The target is the Rho termination factor-like N-terminal domain-containing protein from an unclassified Clostridium.

Target sequence: MFEIVFKDDKKYTGEYGPVMFVEGVAKTNKEWLAAWFEGRGFKVNELKDEDENKEDKGENINLSELNSKELKDLAKEKGMQGYSSLNKEELIKALEE

Starting antibody Fv, numbered sequentially along each chain: VH: QVQLVQSGAEVKKPGSSVKVSCKASGYTFDDDFINWVRQAPGQGLEYLGIIFARLGTTNYNEKFKGRVTITADKSTSTAYMELSSLRSEDTAVYYCARELLSDDDDGISLAVWGQGTMVTVSS VL: DVVMTQSPLSLPVTLGQPASISCRSSQSLPKSRGKRMFYWFQQRPGQSPRRLIYFVSKRASGVPDRFSGSGSGTDFTLKISRVEAEDVGVYYCMQLYQATLTFGQGTKLEIK

Folding the sequences together gives this model.
Amino acid sequence: MFEIVFKDDKKYTGEYGPVMFVEGVAKTNKEWLAAWFEGRGFKVNELKDEDENKEDKGENINLSELNSKELKDLAKEKGMQGYSSLNKEELIKALEE
Amino acid sequence: QVQLVQSGAEVKKPGSSVKVSCKASGYTFDDDFINWVRQAPGQGLEYLGIIFARLGTTNYNEKFKGRVTITADKSTSTAYMELSSLRSEDTAVYYCARELLSDDDDGISLAVWGQGTMVTVSS
Amino acid sequence: DVVMTQSPLSLPVTLGQPASISCRSSQSLPKSRGKRMFYWFQQRPGQSPRRLIYFVSKRASGVPDRFSGSGSGTDFTLKISRVEAEDVGVYYCMQLYQATLTFGQGTKLEIK
Repeated sequence: MFEIVFKDDKKYTGEYGPVMFVEGVAKTNKEWLAAWFEGRGFKVNELKDEDENKEDKGENINLSELNSKELKDLAKEKGMQGYSSLNKEELIKALEE
Repeated sequence: QVQLVQSGAEVKKPGSSVKVSCKASGYTFDDDFINWVRQAPGQGLEYLGIIFARLGTTNYNEKFKGRVTITADKSTSTAYMELSSLRSEDTAVYYCARELLSDDDDGISLAVWGQGTMVTVSS
Repeated sequence: DVVMTQSPLSLPVTLGQPASISCRSSQSLPKSRGKRMFYWFQQRPGQSPRRLIYFVSKRASGVPDRFSGSGSGTDFTLKISRVEAEDVGVYYCMQLYQATLTFGQGTKLEIK
């Protein structure tokens, strides 16, 4: 999780590209987006939350960030059967195996 | 459909200023980022800065020591780059380039470029 | 600032032969969701730069499939499988991760 702080400590509330600032702070899980803002003069803080004991490898996807359609597309790509009848929680559990 | 059209070539004397315009069409300018890049004759590309048109928020390459000012006029969908205290080394083609920052992981940086504006600084 | 270093700076190639251009960044460019903020641009004589490759390996719209990009960390490569006359120009790598956008010095591709 990354925290993006608006330039010059302004407490801006509103859209800025694909992020929403609230009182000068926006958040994103997307490292490339945080890097984009940092290169543009925004302060970026990495927030180390205790989410799960998952390793953050380049190939590991945080499945909880995907919507049901995206999860079904991933299940289809992996050759999983019966995925169309699974809800989001079931899809995530099946894909983590 | 998306186009950036720049103002025409200019000849300037040392010590003066130049203001280059970049008019956008084919999209909503308000949510756009416009970058400025220059290229001296026979040389590579050099970054000047960026503006977010909605707020007028800018970021500049420190190399230009506060000589560059980038602005936007949403009513005309036009971005401007002004370079002051011109020197002969500022002779270059100046480009504007669109950046559309997207949340879909396919963000498009510098996908659309203006045609360039030749600025010649000579006495 | 991230310094981008290209090699070679001059690349004469025979028509129909492959070409390869390398770019090295002074800092590792991180991968996030399979993407790095690394790009290749082509500038034909007398024209504006044109984006060829974004996110290391994705071809921009209208770019022929003879162009391909690859790389990770600090080392990136643009390949042209079979050079055509229209490929003459200067090629630039660029990064958009941390600090100001930076370009490589350019590689001038010429036909022998």

All structures and binding outcomes here are computed predictions, and none has been measured.

Heavy-chain S102G with light-chain R33T is expected to improve binding over the start. In CDR-L1, the arginine only grazes target N29 and K30, whereas threonine packs against target F2 and E31. Heavy-chain 102, in CDR-H3, stays at the fringe. The pose shifts: heavy-chain N35 and Y47 gain hydrogen bonds to target R40, and heavy-chain D105 meets target W32. Smaller side chains may let the antibody settle more closely, though neither swap can take sole credit. This variant becomes the reference, the design that further swaps build on.

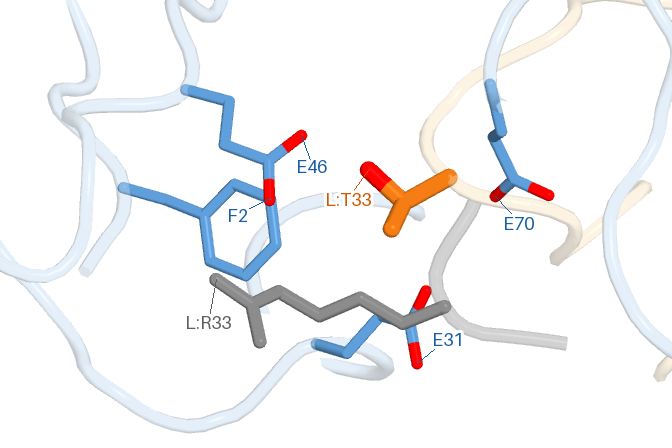
Light-chain R33T, with the old side chain in gray, the new one in orange, and target F2, E31, E46 and E70 in blue. These views use one predicted model apiece and draw its polar contacts as dashes; the discussion ignores those that don't recur across predictions.

Light-chain L96F sends predicted binding far down versus the reference. The CDR-L3 leucine rests against target G39 and R40, and with phenylalanine no reliable pose emerges. Both are hydrophobic, so the likely problem is fitting a larger, rigid ring this close to the target backbone. Leucine stays.

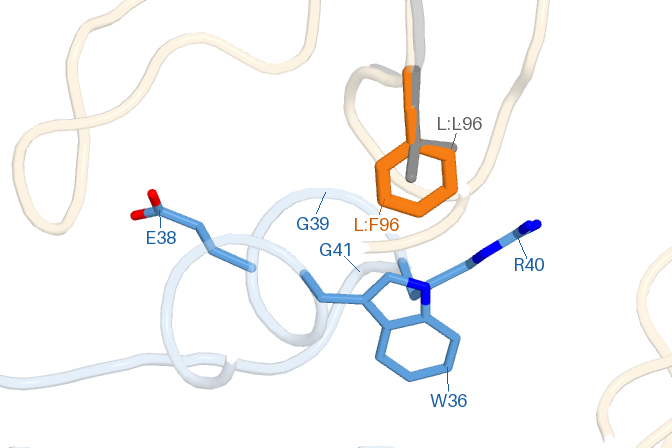
Light-chain L96F near target W36, G39 and R40.

With light-chain M37W, the modelled affinity falls sharply. This CDR-L1 methionine lies against the target helix at A35 and W36, while the tryptophan variant has no dependable placement. A slim, flexible side chain can probably follow the helix surface where a bulky indole cannot, and methionine is kept.

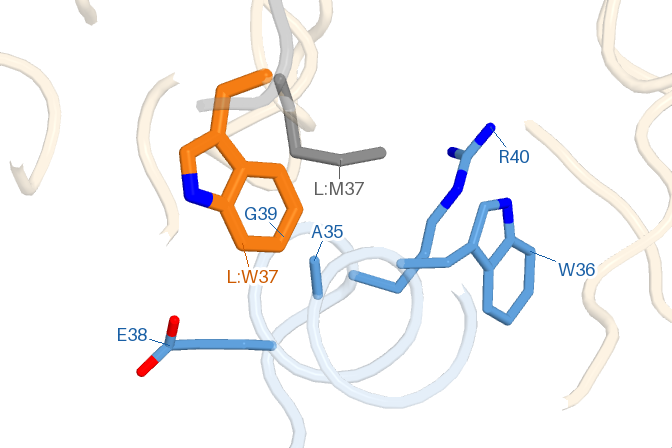
Light-chain M37W beside target A35, W36 and E38.

Against the reference, heavy-chain D103W is predicted to make a poorer binder. The backbone at this CDR-H3 position hydrogen-bonds to target K30 with either residue, and heavy-chain F33 even gains a contact with target G17, so the contacts do not explain the drop. Losing a negative charge near the lysine is one possibility. The swap is dropped.

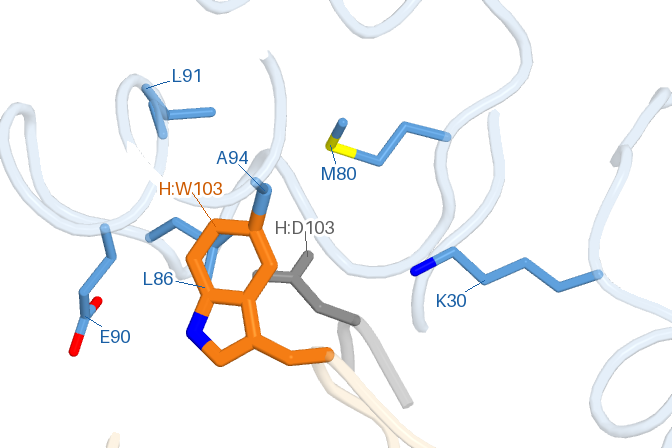
Heavy-chain D103W with target K30, M80, L86 and E90.

Heavy-chain L101G with light-chain A60D is expected to weaken binding greatly. The CDR-H3 leucine sits on a hydrophobic patch of target P18, L33 and W36, while the CDR-L2 alanine has no lasting target contact. The variant's pose is uncertain. Glycine leaves nothing to cover that patch, which makes it the likelier culprit, although the swaps are not tested separately. Neither is kept.

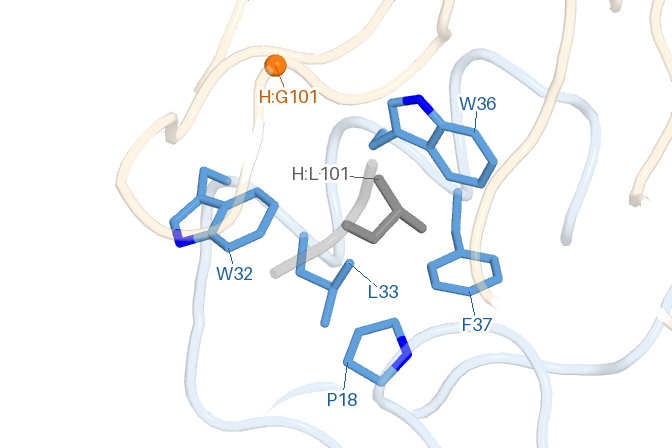
Heavy-chain L101G facing target P18, W32, L33, W36 and F37.

Heavy-chain L55F with light-chain F55V puts predicted binding far below the reference. The CDR-H2 leucine touches target Y12 and Y16, and the CDR-L2 phenylalanine leans on target W32. No trustworthy complex is found after the swaps. One may crowd the tyrosines while the other takes an aromatic partner from the tryptophan. The reference stands.

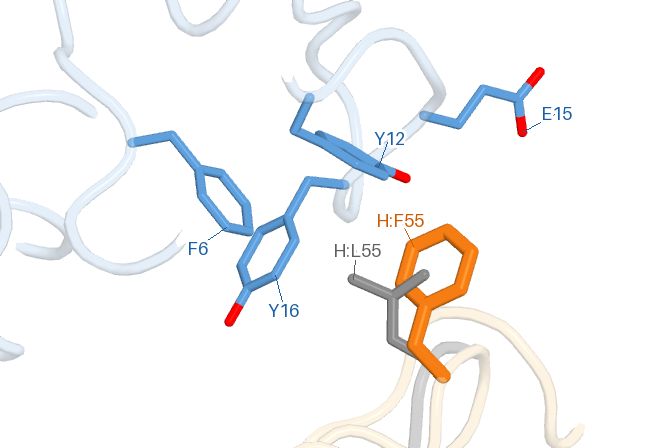
Heavy-chain L55F among target F6, Y12, E15 and Y16.

With heavy-chain R54V/T57Y/L101H, the computed affinity drops steeply. In the reference, heavy-chain R54 forms a salt bridge with target E15, heavy-chain T57 skims target D8, and heavy-chain L101 covers the hydrophobic patch. The new contacts cannot be read reliably. Removing the charge pair, adding a ring or putting polar histidine on a greasy surface could each contribute, and all are discarded.

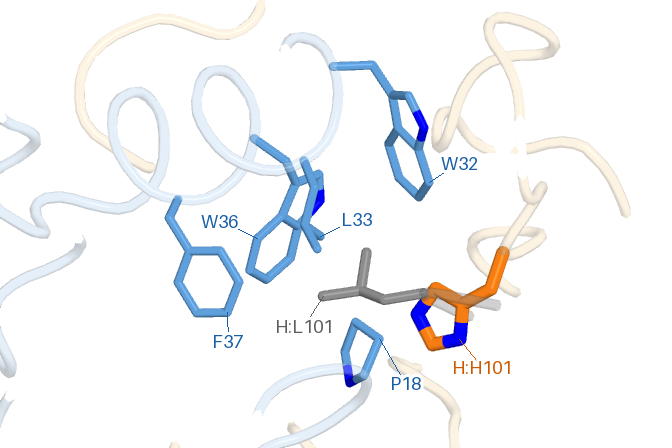
Heavy-chain L101H with target P18, W32, L33, W36 and F37.

Compared with the reference, light-chain T33Y/M37Y/F55Q is predicted to give a much poorer binder. The original residues contact target F2 and E31, target A35 and W36, and target W32, respectively, so all of them bear on the same helix. The variant finds no convincing pose. Tyrosine at light-chain 37 may be too bulky, as tryptophan seems to be, but the other swaps could matter as much. None carries forward.

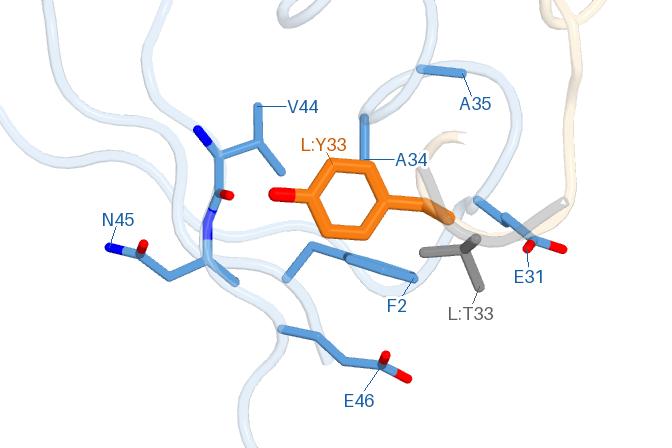
Light-chain T33Y near target F2, E31, A34 and A35.

Heavy-chain L55R with light-chain K31S/T33R is expected to weaken binding severely. Long, charged arginines replace both the leucine on target Y12 and Y16 and the threonine on target F2 and E31, while light-chain K31 has only a glancing contact with target E38 to lose. With the new pose unresolved, disrupted packing at the arginine sites is only a plausible reading. The reference is unchanged.

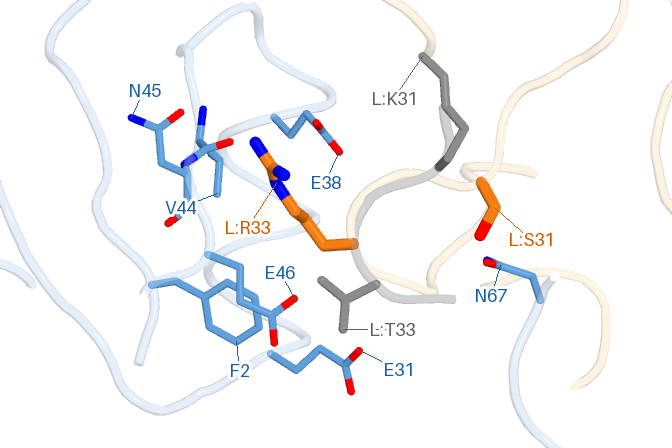
Light-chain K31S/T33R with target F2, E31 and E38.

For heavy-chain F52I/E99I with light-chain G34Y, predicted binding is far down on the reference. Heavy-chain E99, in CDR-H3, hydrogen-bonds to target W36 and forms a salt bridge with target R40, and an isoleucine side chain can do neither. Heavy-chain F52 lies against target Y16, and light-chain G34 just brushes target E31. The variant cannot be placed with confidence and is set aside, with the lost carboxylate a strong suspect among several.

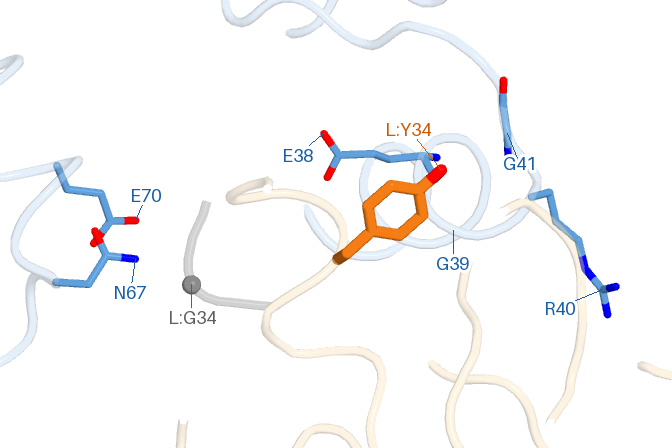
Light-chain G34Y near target E38, G39, R40 and G41.

With heavy-chain I50V/E99A/L101F, the modelled affinity falls a long way. Heavy-chain I50 hardly reaches target R40, so trimming it looks mild. Alanine, however, removes the glutamate's bonds to target W36 and R40, and phenylalanine may overfill the leucine's place on target P18, L33 and W36. There is no dependable pose to tell these effects apart, and the swaps are dropped.

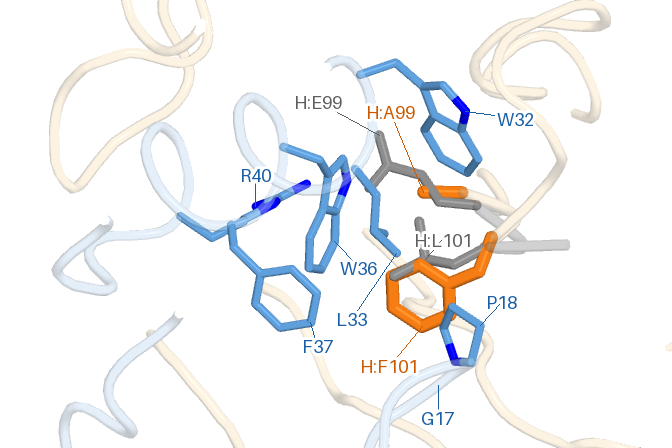
Heavy-chain E99A/L101F with target P18, L33, W36 and R40.

Against the reference, heavy-chain G102Y is predicted to leave a weaker binder. Glycine lightly touches target P18, K30 and W32, whereas tyrosine reaches target K72 in a shifted pose. Heavy-chain F33 picks up target G17, but the backbone hydrogen bonds from heavy-chain D103 to target K30 and from light-chain S32 to target E38 disappear, as does the packing of heavy-chain D105 on target W32. The new contacts apparently do not repay those losses, so glycine stays.

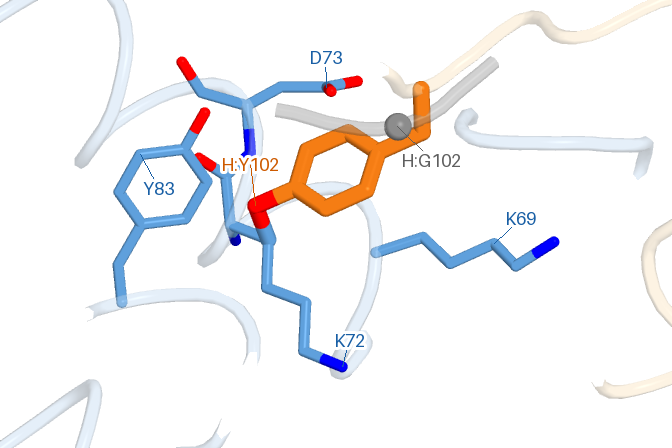
Heavy-chain G102Y with target K69, K72, D73 and Y83.

Heavy-chain F33A/T57D with light-chain Q98K is expected to improve binding. Where the CDR-H2 threonine only skims target D8, aspartate forms a salt bridge with target K7 and a hydrogen bond to target Y16. The alanine gives up the ring's packing on target Y16 and W36, and light-chain 98 goes from a backbone hydrogen bond with target G39 to a faint touch. Heavy-chain D31 and L101 gain contact with target G17, and the leucine leaves target P18. The aspartate's polar bonds are the most visible explanation, though no variant isolates them. All three swaps enter the new reference.

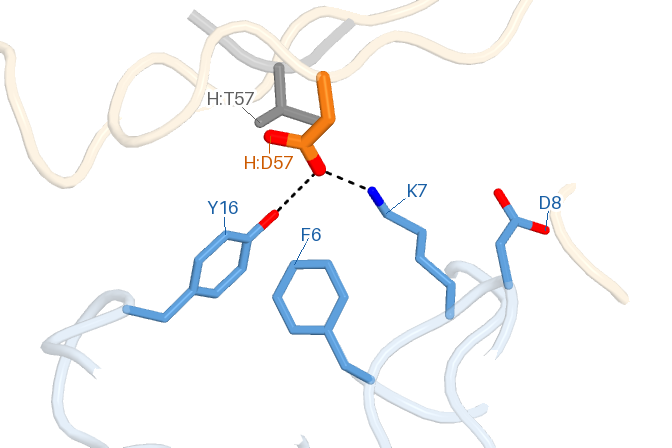
Heavy-chain T57D beside target F6, K7, D8 and Y16.

Heavy-chain N35Y/E99V takes predicted binding far below this reference. The asparagine hydrogen-bonds to target R40, and the glutamate pairs with the same arginine while also engaging target W36. No credible pose remains after the swaps. A large ring and a nonpolar side chain probably spoil the polar site that receives the arginine, and both originals are retained.

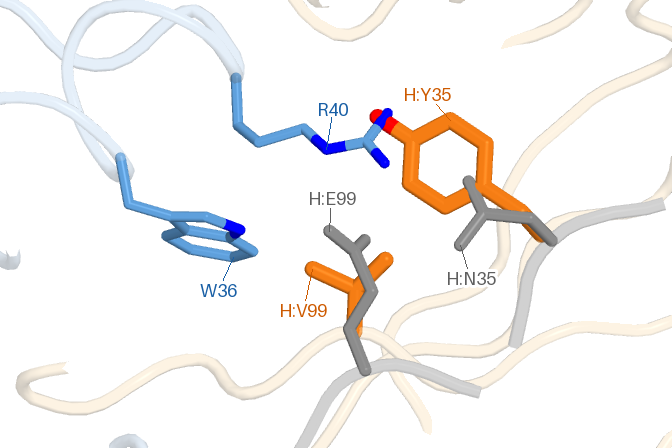
Heavy-chain N35Y/E99V with target W36 and R40.

With heavy-chain I50S, the predicted affinity rises. In the current reference this CDR-H2 isoleucine packs against target R40, and serine hydrogen-bonds to it instead. Heavy-chain D31 also gains a hydrogen bond to the backbone of target G17. Because the swap is made alone, the gain belongs to it, presumably because a small hydroxyl suits the arginine's charged tip better than a branched hydrocarbon does. This variant becomes the reference.

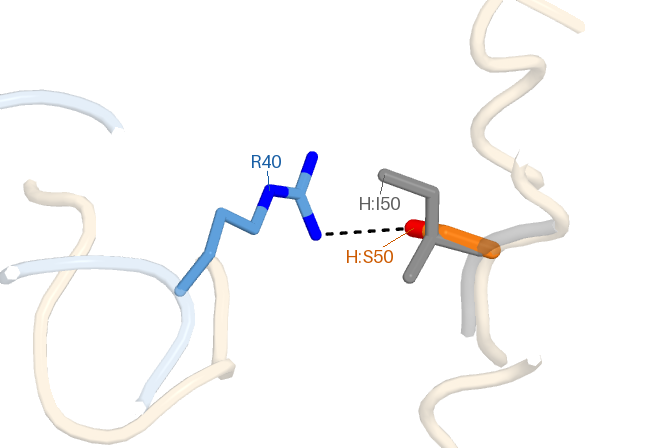
Heavy-chain I50S next to target R40.

Relative to the reference, heavy-chain G102Q/D103Y/D104T is predicted to be a poorer binder. The glutamine and threonine remain as peripheral as the residues they replace. The tyrosine trades the backbone hydrogen bond to target K30 for packing on target P18, and the pose shifts. CDR-H3 may depend on glycine's flexibility or the aspartates' charge here, and the swaps are not kept.

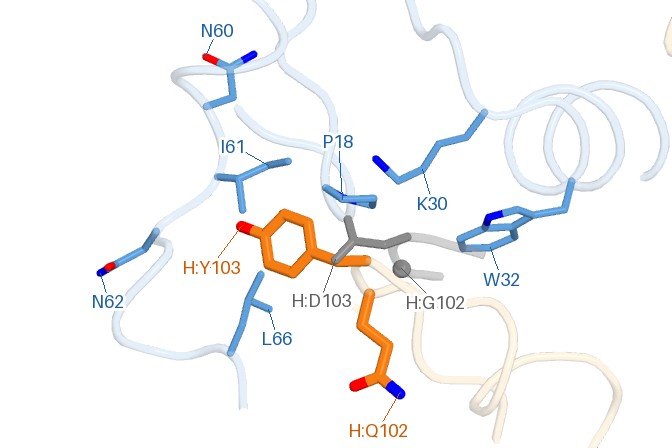
Heavy-chain G102Q/D103Y with target P18, K30 and W32.

The best design overall carries heavy-chain F33A/I50S/T57D/S102G and light-chain R33T/Q98K, and it is predicted to bind far better than the start.

Final sequence: VH: QVQLVQSGAEVKKPGSSVKVSCKASGYTFDDDAINWVRQAPGQGLEYLGSIFARLGDTNYNEKFKGRVTITADKSTSTAYMELSSLRSEDTAVYYCARELLGDDDDGISLAVWGQGTMVTVSS VL: DVVMTQSPLSLPVTLGQPASISCRSSQSLPKSTGKRMFYWFQQRPGQSPRRLIYFVSKRASGVPDRFSGSGSGTDFTLKISRVEAEDVGVYYCMQLYKATLTFGQGTKLEIK

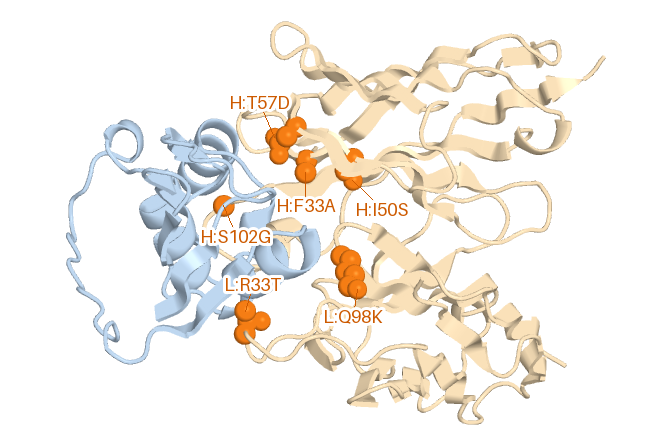
The whole final complex, with the target in pale blue, the binder in pale orange and the side chains that differ from the start as orange spheres.

For this target, the predictions favor a polar site around target R40: a carboxylate at heavy-chain 99, which also bonds to target W36, and compact hydrogen-bonding residues at heavy-chain 35 and 50. Next to it, they favor leucine at light-chain 96, with the backbones of light-chain K98 and A99 bonding to target G39 in the final model.

Along the target helix bearing W32, A35 and W36, the preference is for packing of the right size: leucine at heavy-chain 101, isoleucine at heavy-chain 108, threonine at light-chain 33, methionine at light-chain 37 and phenylalanine at light-chain 55. Around target Y16, the favored arrangement is hydrophobic heavy-chain F52 and L55 flanked by complementary charges, with heavy-chain R54 facing target E15 and heavy-chain D57 facing target K7.

The predictions argue against aromatic rings at light-chain 37 and 96, and at heavy-chain 102 and 103, where glycine and aspartate fare best. Every variant that replaces heavy-chain E99 or L101 is also predicted to bind far worse, although always alongside other swaps, so both are best left in place.